Engineer: The target is putative peroxiredoxin 1 from Oxymonadida: MALIPQTPAPPVISKAVINGTIKDFDMQAIIKKGNYFVLVFYPADFTFVCPTELRAFSEKAEDFRKLNCELAMCSTDSEHVHWKWISTPKEQGGLGPMNIPVVADRSQKICRSYGILPDDGYALRATFIIDTKNIIRHVSVNDGSVGRSVEEVLRLVEAFQYCDKHGEVCPAGWKKGKKTMKPTQDGLKEFVTEDPK

The starting nanobody, numbered sequentially along its chain, is: QVQLQESGGGLVQAGGSLRLSCTYSGQGVRILALGWFRQAPGKERETVATITVKTGFTQYADAVKGRFTISRDNAKDTVYLEMNSLKPEDTAVYYCASGSRSEDDDYSINWGQGTQVTVSS

The predicted pose of the binder on its target:
Amino acid sequence: MALIPQTPAPPVISKAVINGTIKDFDMQAIIKKGNYFVLVFYPADFTFVCPTELRAFSEKAEDFRKLNCELAMCSTDSEHVHWKWISTPKEQGGLGPMNIPVVADRSQKICRSYGILPDDGYALRATFIIDTKNIIRHVSVNDGSVGRSVEEVLRLVEAFQYCDKHGEVCPAGWKKGKKTMKPTQDGLKEFVTEDPK
Amino acid sequence: QVQLQESGGGLVQAGGSLRLSCTYSGQGVRILALGWFRQAPGKERETVATITVKTGFTQYADAVKGRFTISRDNAKDTVYLEMNSLKPEDTAVYYCASGSRSEDDDYSINWGQGTQVTVSS
């Protein structure tokens, strides 16, 4: 079963393709520098479908970095398969260049520790938002019929960071600039009377 | 190693429908995904619709969402593209493609020869 929020994120230490070259990758080292982390699992390289989602996350990498949030993608393919896929142009069915690390989980230890590895060895389409204390704050898993929204992930990161900083809760659908409330009975009363909607 | 053969292209009036078929085969290869791509004259080949073999996860280009449907018949080793509400902008050569893994863990993308779809205004 997938891990739930409020639990520590298991180690993500492996090889990854970073800026077109195979390098060592350590998610927890990045988190210790004061970063939130978004970890995006996908089933397999060379599937045609995953590239559009993965490119969408890659295109928004700088928007996440402005929030002190880093991204990476992960599947059970090797770093050499990742490299081949990234090196194949999209008009030839490849992924193309990526602005974020693509992590190899050839041993399946990472996917298994996150609880998103079915028996067939292909990771589920799962997204984890992990805070600066290495705590999972959000988990989503999409079935085969619906792709992931990068914009929703970005919104959630911003909302969690705002609430961390201010000790308040964000109501449903919150975006930066909208009203929040304190997690108390007095905070609820204050929120209801001050929001003119 | 993977061989793909498209069929079902032709001339159709705007607003009409076509169904493309692609039979696929390969010895010693596991097909992970199938897709339809298209190339109009003077343009780069672009993704139209894709489907994963294991889960049936589909994705569509924005320009064809709601009009085109990709499906697969595992018993016939065939992938289909149902094209409805066709527009002149859909005129292109349509290619079937596979993403596959060999027993030696070598990955490849294989292409059919293409079938012409022409939508008259």

Analyst: All structures and binding effects here are computed, not measured, and may be mistaken.

Engineer: What do p.Leu34Val in CDR1 and p.Ala97Tyr in CDR3 do together?

Analyst: Computed binding goes down sharply. Binder Ala97 originally rests against target Phe48, which Leu34 only grazes, and the variant has no reliable placement. Tyrosine may be too bulky there, but this step cannot separate the mutations.

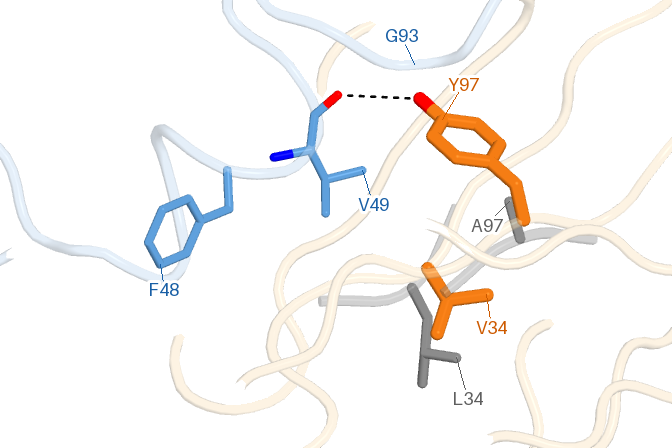
Mutations p.Ala97Tyr and p.Leu34Val near target Phe48, Val49 and Gly93, with old side chains gray, new ones orange and target residues blue. The close-ups each come from a single predicted structure, whose polar contacts are dashed; some don't hold up in repeat predictions, and the text doesn't count them.

Engineer: And p.Thr52Val and p.Gln59Val in CDR2, with p.Ser98Leu in CDR3?

Analyst: The predicted effect is negative, so the starting design remains the current lead. There, binder Thr52 and Gln59 touch target Val49, Gln59 hydrogen-bonds to the target's own Thr52, and binder Ser98 skims target Phe48. Valine's side chain cannot form that bond, which may matter, but the new arrangement is too uncertain to interpret.

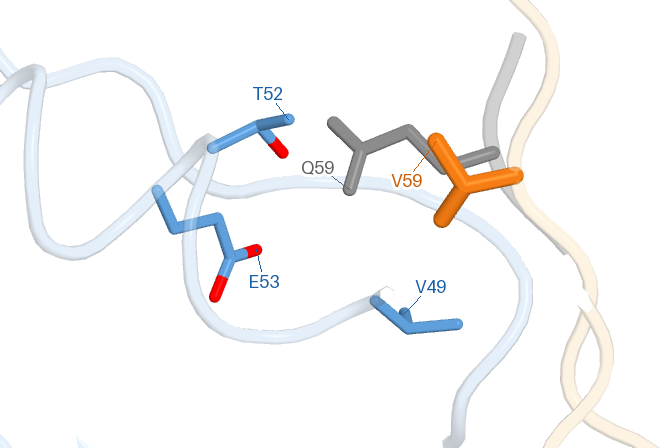
Mutation p.Gln59Val beside target Val49, Thr52 and Glu53.

Engineer: What about p.Tyr107His in CDR3?

Analyst: The modelled interface improves, and this becomes the current lead. Histidine keeps tyrosine's contacts with target Phe46 and Val81 and the backbone hydrogen bond to Lys84, but loses the hydrogen bond to Asp77. Binder Glu44 also comes against target Glu91. Perhaps the smaller ring fits more comfortably; the contacts alone don't explain the gain.

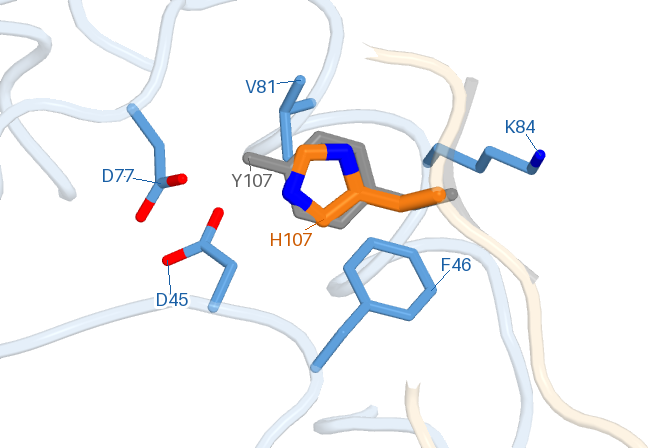
Mutation p.Tyr107His among target Phe46, Asp77, Val81 and Lys84.

Engineer: How do p.Phe57Val in CDR2 and p.Ser108Gly in CDR3 fare?

Analyst: They are predicted to be harmful. Binder Phe57 spans target Val49, Arg125 and Gly144 through Val146, whereas valine reaches only Gly144 and Ser145. Position 108 stays peripheral. Binder Thr52 leaves target Val49, while binder Leu32 and Asp105 pick up target Tyr122 and Ser78, respectively. Losing the broad aromatic surface is a plausible cause, though not isolated.

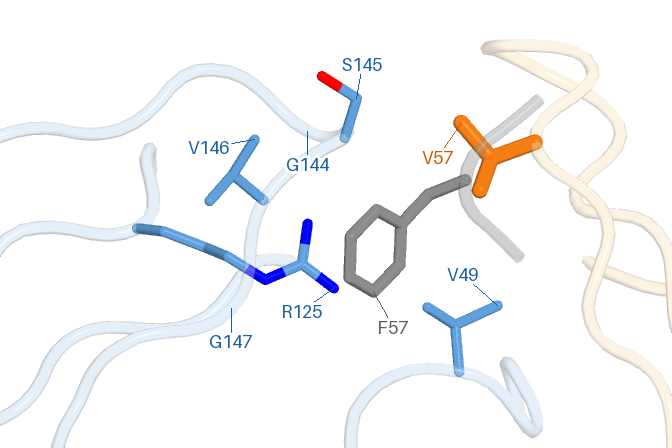
Mutation p.Phe57Val facing target Val49, Arg125 and Gly144 through Gly147.

Engineer: What happens with p.Leu34Thr in CDR1?

Analyst: Computed binding holds about level, and the current lead stays. Both side chains only brush target Phe48, so the added polarity probably matters little. Binder Glu44 loses its packing against target Glu91 without evident cost.

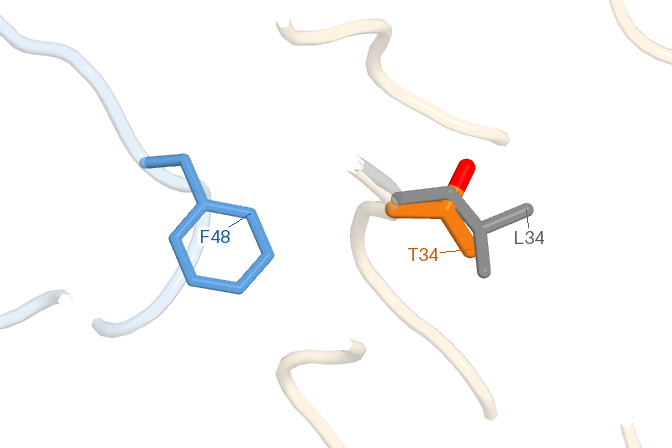
Mutation p.Leu34Thr near target Phe48.

Engineer: And p.Thr50Val in CDR2?

Analyst: Computed binding goes down. Threonine lies against target Phe48, and valine touches both Phe48 and Val49. Swapping a hydroxyl for a methyl looks suited to these hydrophobic neighbours, so the contacts don't account for the decline. Threonine stays.

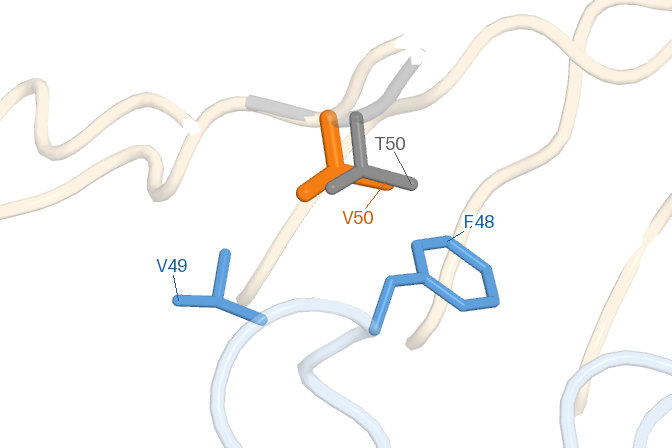
Mutation p.Thr50Val beside target Phe48 and Val49.

Engineer: What comes of p.Ser98Pro, p.Arg101Leu and p.His107Asn, all in CDR3?

Analyst: The predicted effect is strongly negative, and no dependable bound arrangement emerges. In the current lead, binder Ser98 and Arg101 just reach target Phe48 and Tyr122, while His107 sits against target Phe46 and Val81. Losing that ring could hurt, as could proline's constraint on the loop backbone.

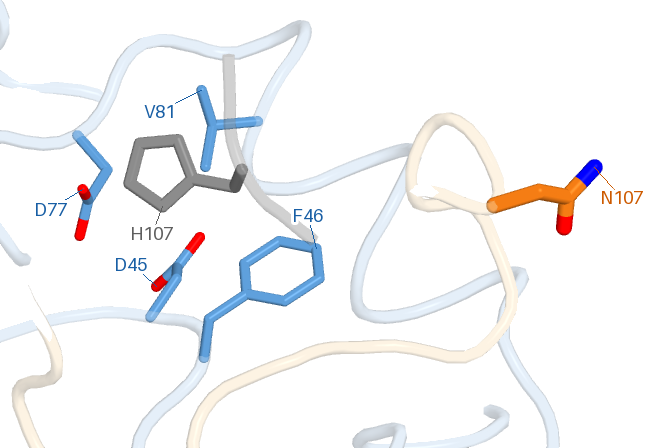
Mutation p.His107Asn, overlaid on the earlier design's pose, near target Phe46, Asp77 and Val81.

Engineer: What about p.Thr52Glu with p.Lys54Arg in CDR2?

Analyst: Computed binding goes up, and both join His107 in the current lead. Binder position 52 trades contact with target Val49 for a salt bridge to Arg125. Arg54 retains lysine's salt bridge to target Asp120 and now leans on Tyr122, while binder Glu44 stops packing against target Glu91. Pairing both target charges probably helps, although neither mutation can take the credit alone.

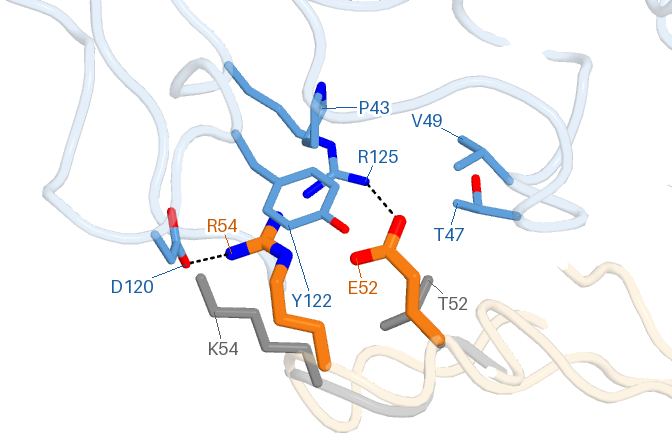
Mutations p.Lys54Arg and p.Thr52Glu with target Val49, Asp120, Tyr122 and Arg125.

Engineer: How does p.Leu34Ser in CDR1 compare?

Analyst: It is predicted to be harmless, but brings no gain and isn't kept. Serine, like leucine, hardly meets target Phe48, and binder Ala97 loses its contact with that ring. Together with the threonine result, this suggests position 34 tolerates small polar residues.

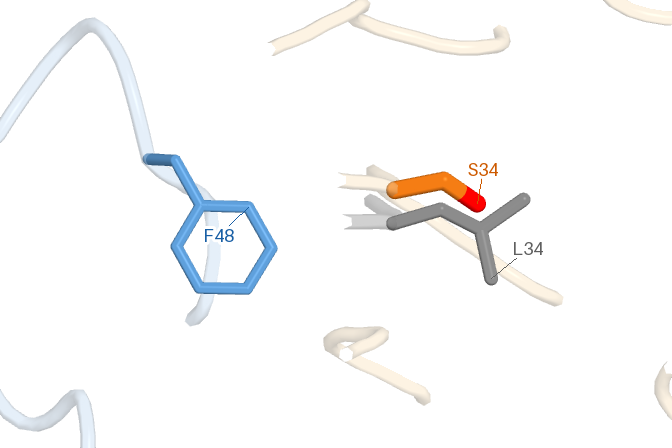
Mutation p.Leu34Ser near target Phe48.

Engineer: And p.Glu52Lys with p.Arg54Lys in CDR2?

Analyst: The modelled interface deteriorates badly. The current lead's salt bridges to target Arg125 and Asp120 give way to a complex with no trustworthy geometry. Lysine at binder position 54 pairs with Asp120 in an earlier design, so suspicion falls on Lys52, which would bring a positive charge toward Arg125.

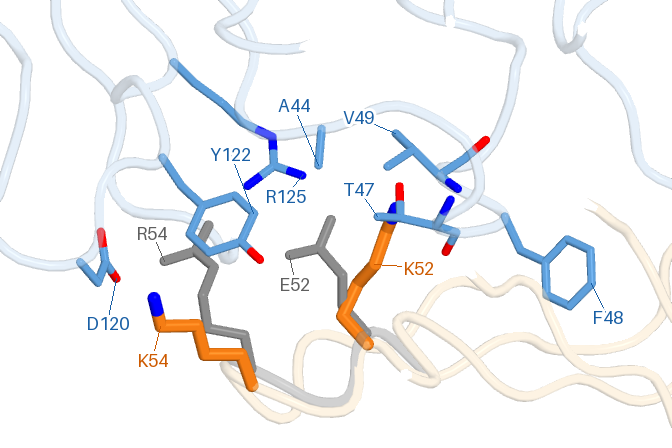
Mutations p.Glu52Lys and p.Arg54Lys, overlaid on the earlier design's pose, near target Asp120, Tyr122 and Arg125.

Engineer: What does p.Ala33Leu in CDR1 do?

Analyst: Computed binding goes down steeply. Alanine sits against target Thr47 and Phe48, and leucine adds Val49. Binder Leu32 also gains target Thr47, and binder Phe57 gains target Gly147. More contact need not mean a better fit: the larger side chain probably crowds this stretch of the target.

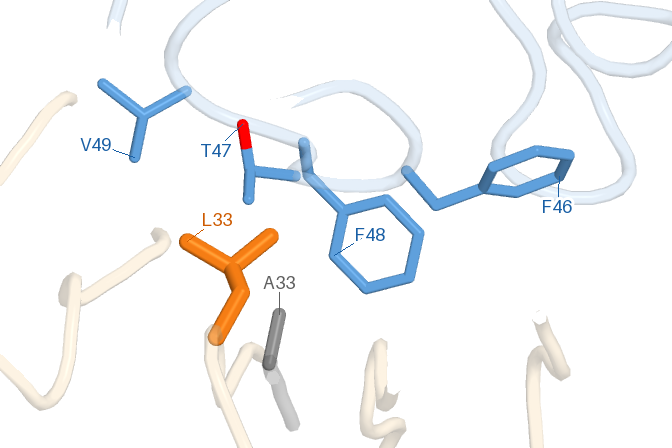
Mutation p.Ala33Leu beside target Phe46 through Val49.

Engineer: Suppose a step combines p.Ala33Gly, p.Glu52Asp and p.Asp105Gly, one in each CDR?

Analyst: The predicted effect is neutral, so the current lead stands. Gly33 gives up alanine's packing and only skims target Phe46 and Phe48. The shorter Asp52 touches target Val49 instead of bridging to Arg125, and Gly105 drops a salt bridge to target Arg106. Binder Leu32 gains target Phe46, while binder Phe57 leaves Arg125. Gains and losses may cancel, or those bridges may contribute little.

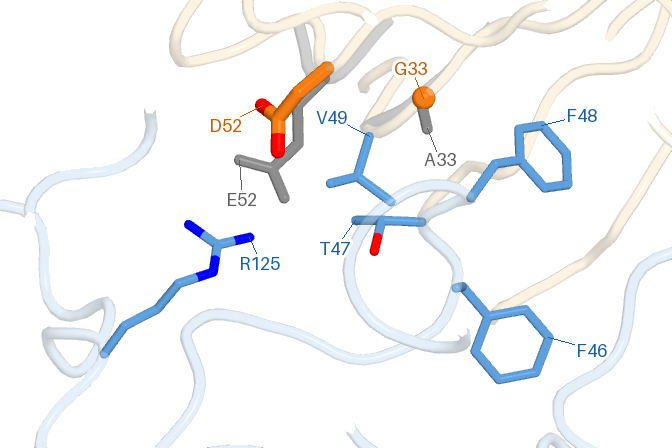
Mutations p.Glu52Asp and p.Ala33Gly with target Phe46 through Val49 and Arg125.

Engineer: What about p.Phe57Tyr in CDR2?

Analyst: Computed binding is essentially unchanged, and phenylalanine stays. Tyrosine still covers target Gly144 and Ser145, but exchanges contact with Arg125 for contact with Asp143, including a hydrogen bond to its backbone. Either aromatic ring seems to suit this loop.

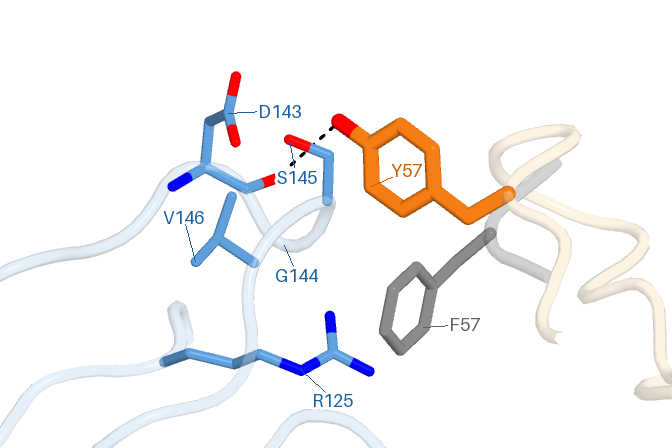
Mutation p.Phe57Tyr facing target Arg125 and Asp143 through Val146.

Engineer: And p.Gln59His in CDR2, with p.Gly99Val and p.Ile109Arg in CDR3?

Analyst: That step is predicted to be very harmful. Binder Ile109 contacts target Phe46, Phe48 and Gly93, but arginine keeps only Phe48. Val99 presses on both rings, which glycine merely grazes, and His59 loses a faint contact with target Val49. The binder's salt bridges to target Arg106 and Lys84 vanish, as does His107's contact with target Val81, despite new contacts with target Tyr122, Asp120 and Asp77. Charge and bulk beside the aromatic patch may displace CDR3.

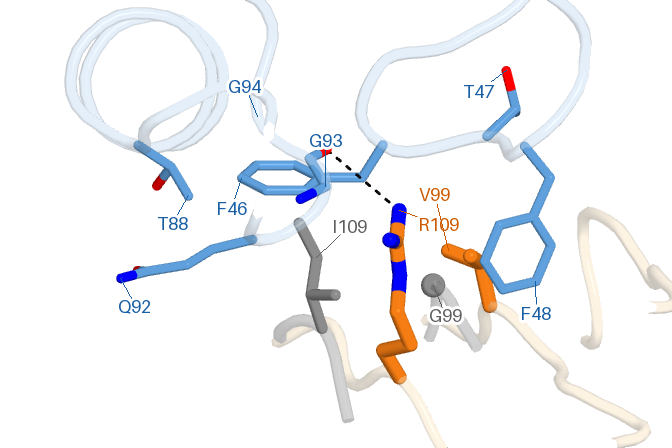
Mutations p.Ile109Arg and p.Gly99Val around target Phe46, Phe48 and Gly93.

Engineer: How about p.Phe57Arg in CDR2, with p.Ala97Met and p.Asp106Thr in CDR3?

Analyst: The modelled interface deteriorates severely. Arg57 gains a salt bridge to target Glu53 and a hydrogen bond to Gly144's backbone, but puts positive charge beside Arg125 in place of a neutral ring. Met97 reaches target Gly93 as well as Phe48, while binder Ile109 loses Phe48. Thr106 cannot keep aspartate's salt bridge to target Lys84. Repulsion, crowding and the missing bridge could each contribute.

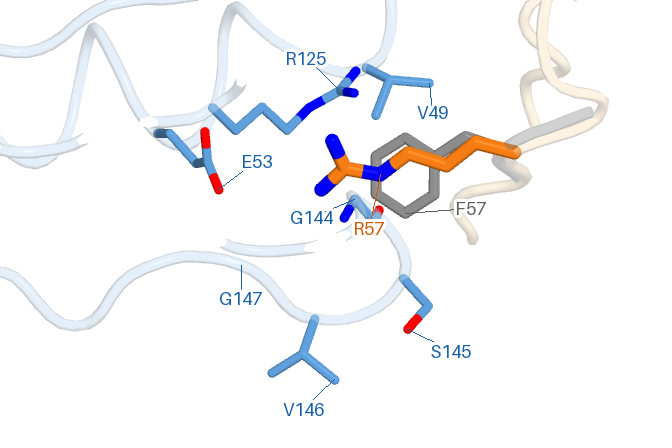
Mutation p.Phe57Arg among target Val49, Glu53, Arg125 and Gly144.

Engineer: What follows from p.Ala33Gly in CDR1, with p.Arg101Lys and p.Ser108Asp in CDR3?

Analyst: The predicted effect is positive, and all three enter the current lead. Asp108 forms a salt bridge with target Lys84, where serine only brushes Phe46. Gly33 gives up close contact with target Thr47 and Phe48, and Lys101, like arginine, scarcely reaches target Tyr122. The new charge pair is an appealing explanation, but extra room at binder position 33 may also count.

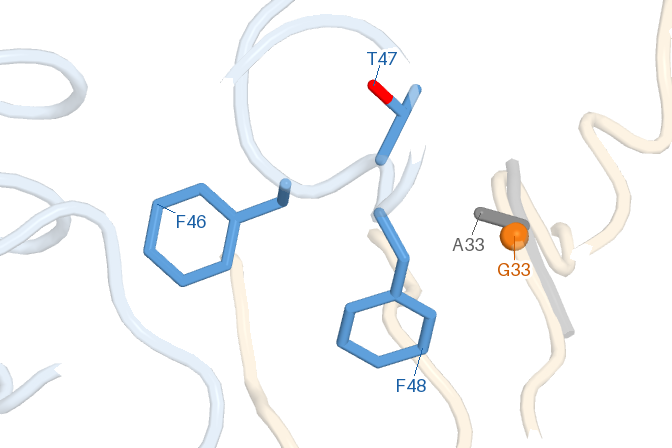
Mutation p.Ala33Gly beside target Phe46, Thr47 and Phe48.

Engineer: And p.Gly33Asp in CDR1 with p.Glu52Leu in CDR2?

Analyst: Computed binding goes down a long way. Unlike glycine, Asp33 presses against target Thr47 and Phe48, hydrogen-bonding to the latter's backbone. Leu52 touches Thr47 but forfeits the salt bridge to target Arg125, and binder Arg45 loses a hydrogen bond to target Glu91's backbone. Burying a carboxylate in a tight spot while removing a well-paired one probably explains the loss.

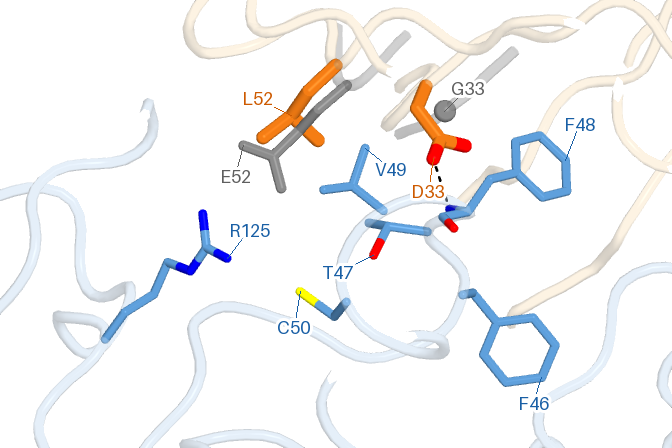
Mutations p.Gly33Asp and p.Glu52Leu with target Thr47, Phe48 and Arg125.

Engineer: Which design comes out best overall?

Analyst: The one carrying p.Ala33Gly, p.Thr52Glu, p.Lys54Arg, p.Arg101Lys, p.Tyr107His and p.Ser108Asp. Its interface is confidently modelled, and its predicted binding is far better than the starting design's. Its sequence is: QVQLQESGGGLVQAGGSLRLSCTYSGQGVRILGLGWFRQAPGKERETVATIEVRTGFTQYADAVKGRFTISRDNAKDTVYLEMNSLKPEDTAVYYCASGSKSEDDDHDINWGQGTQVTVSS

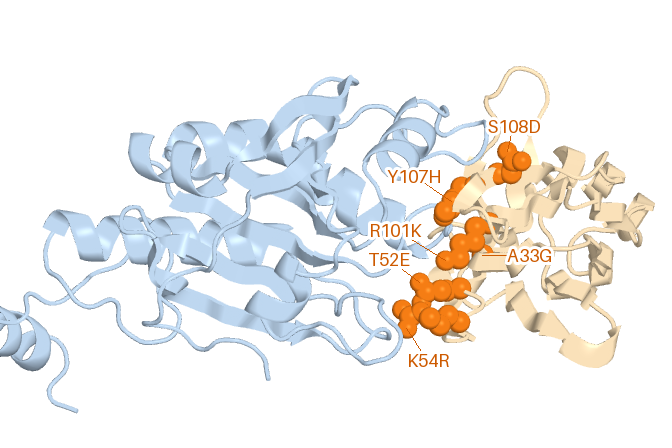
The whole final complex, with the target pale blue, the binder pale orange and side chains that differ from the start as orange spheres.

Engineer: So what does this target want from a binder?

Analyst: The predictions favor a snug, largely nonpolar cover for target Phe46 and Phe48, supplied by binder Leu32, Phe37, Thr50, Ala97, His107 and Ile109. Single mutations support histidine over tyrosine at 107, threonine over valine at 50 and a small residue at 33. Position 57 suits an aromatic ring against target Gly144 and Ser145, while binder Gln59 and Trp111 hydrogen-bond to target Thr52 and the backbone of Gln92.

Around that core, they favor complementary charges: binder Glu52 with target Arg125, Arg54 with target Asp120, and Asp108 with target Lys84, though each arrives alongside other mutations. They disfavor bulk at binder position 33 and, on the weaker evidence of combined steps, bulk at 97 or 99 and positive charge at 52, 57 or 109.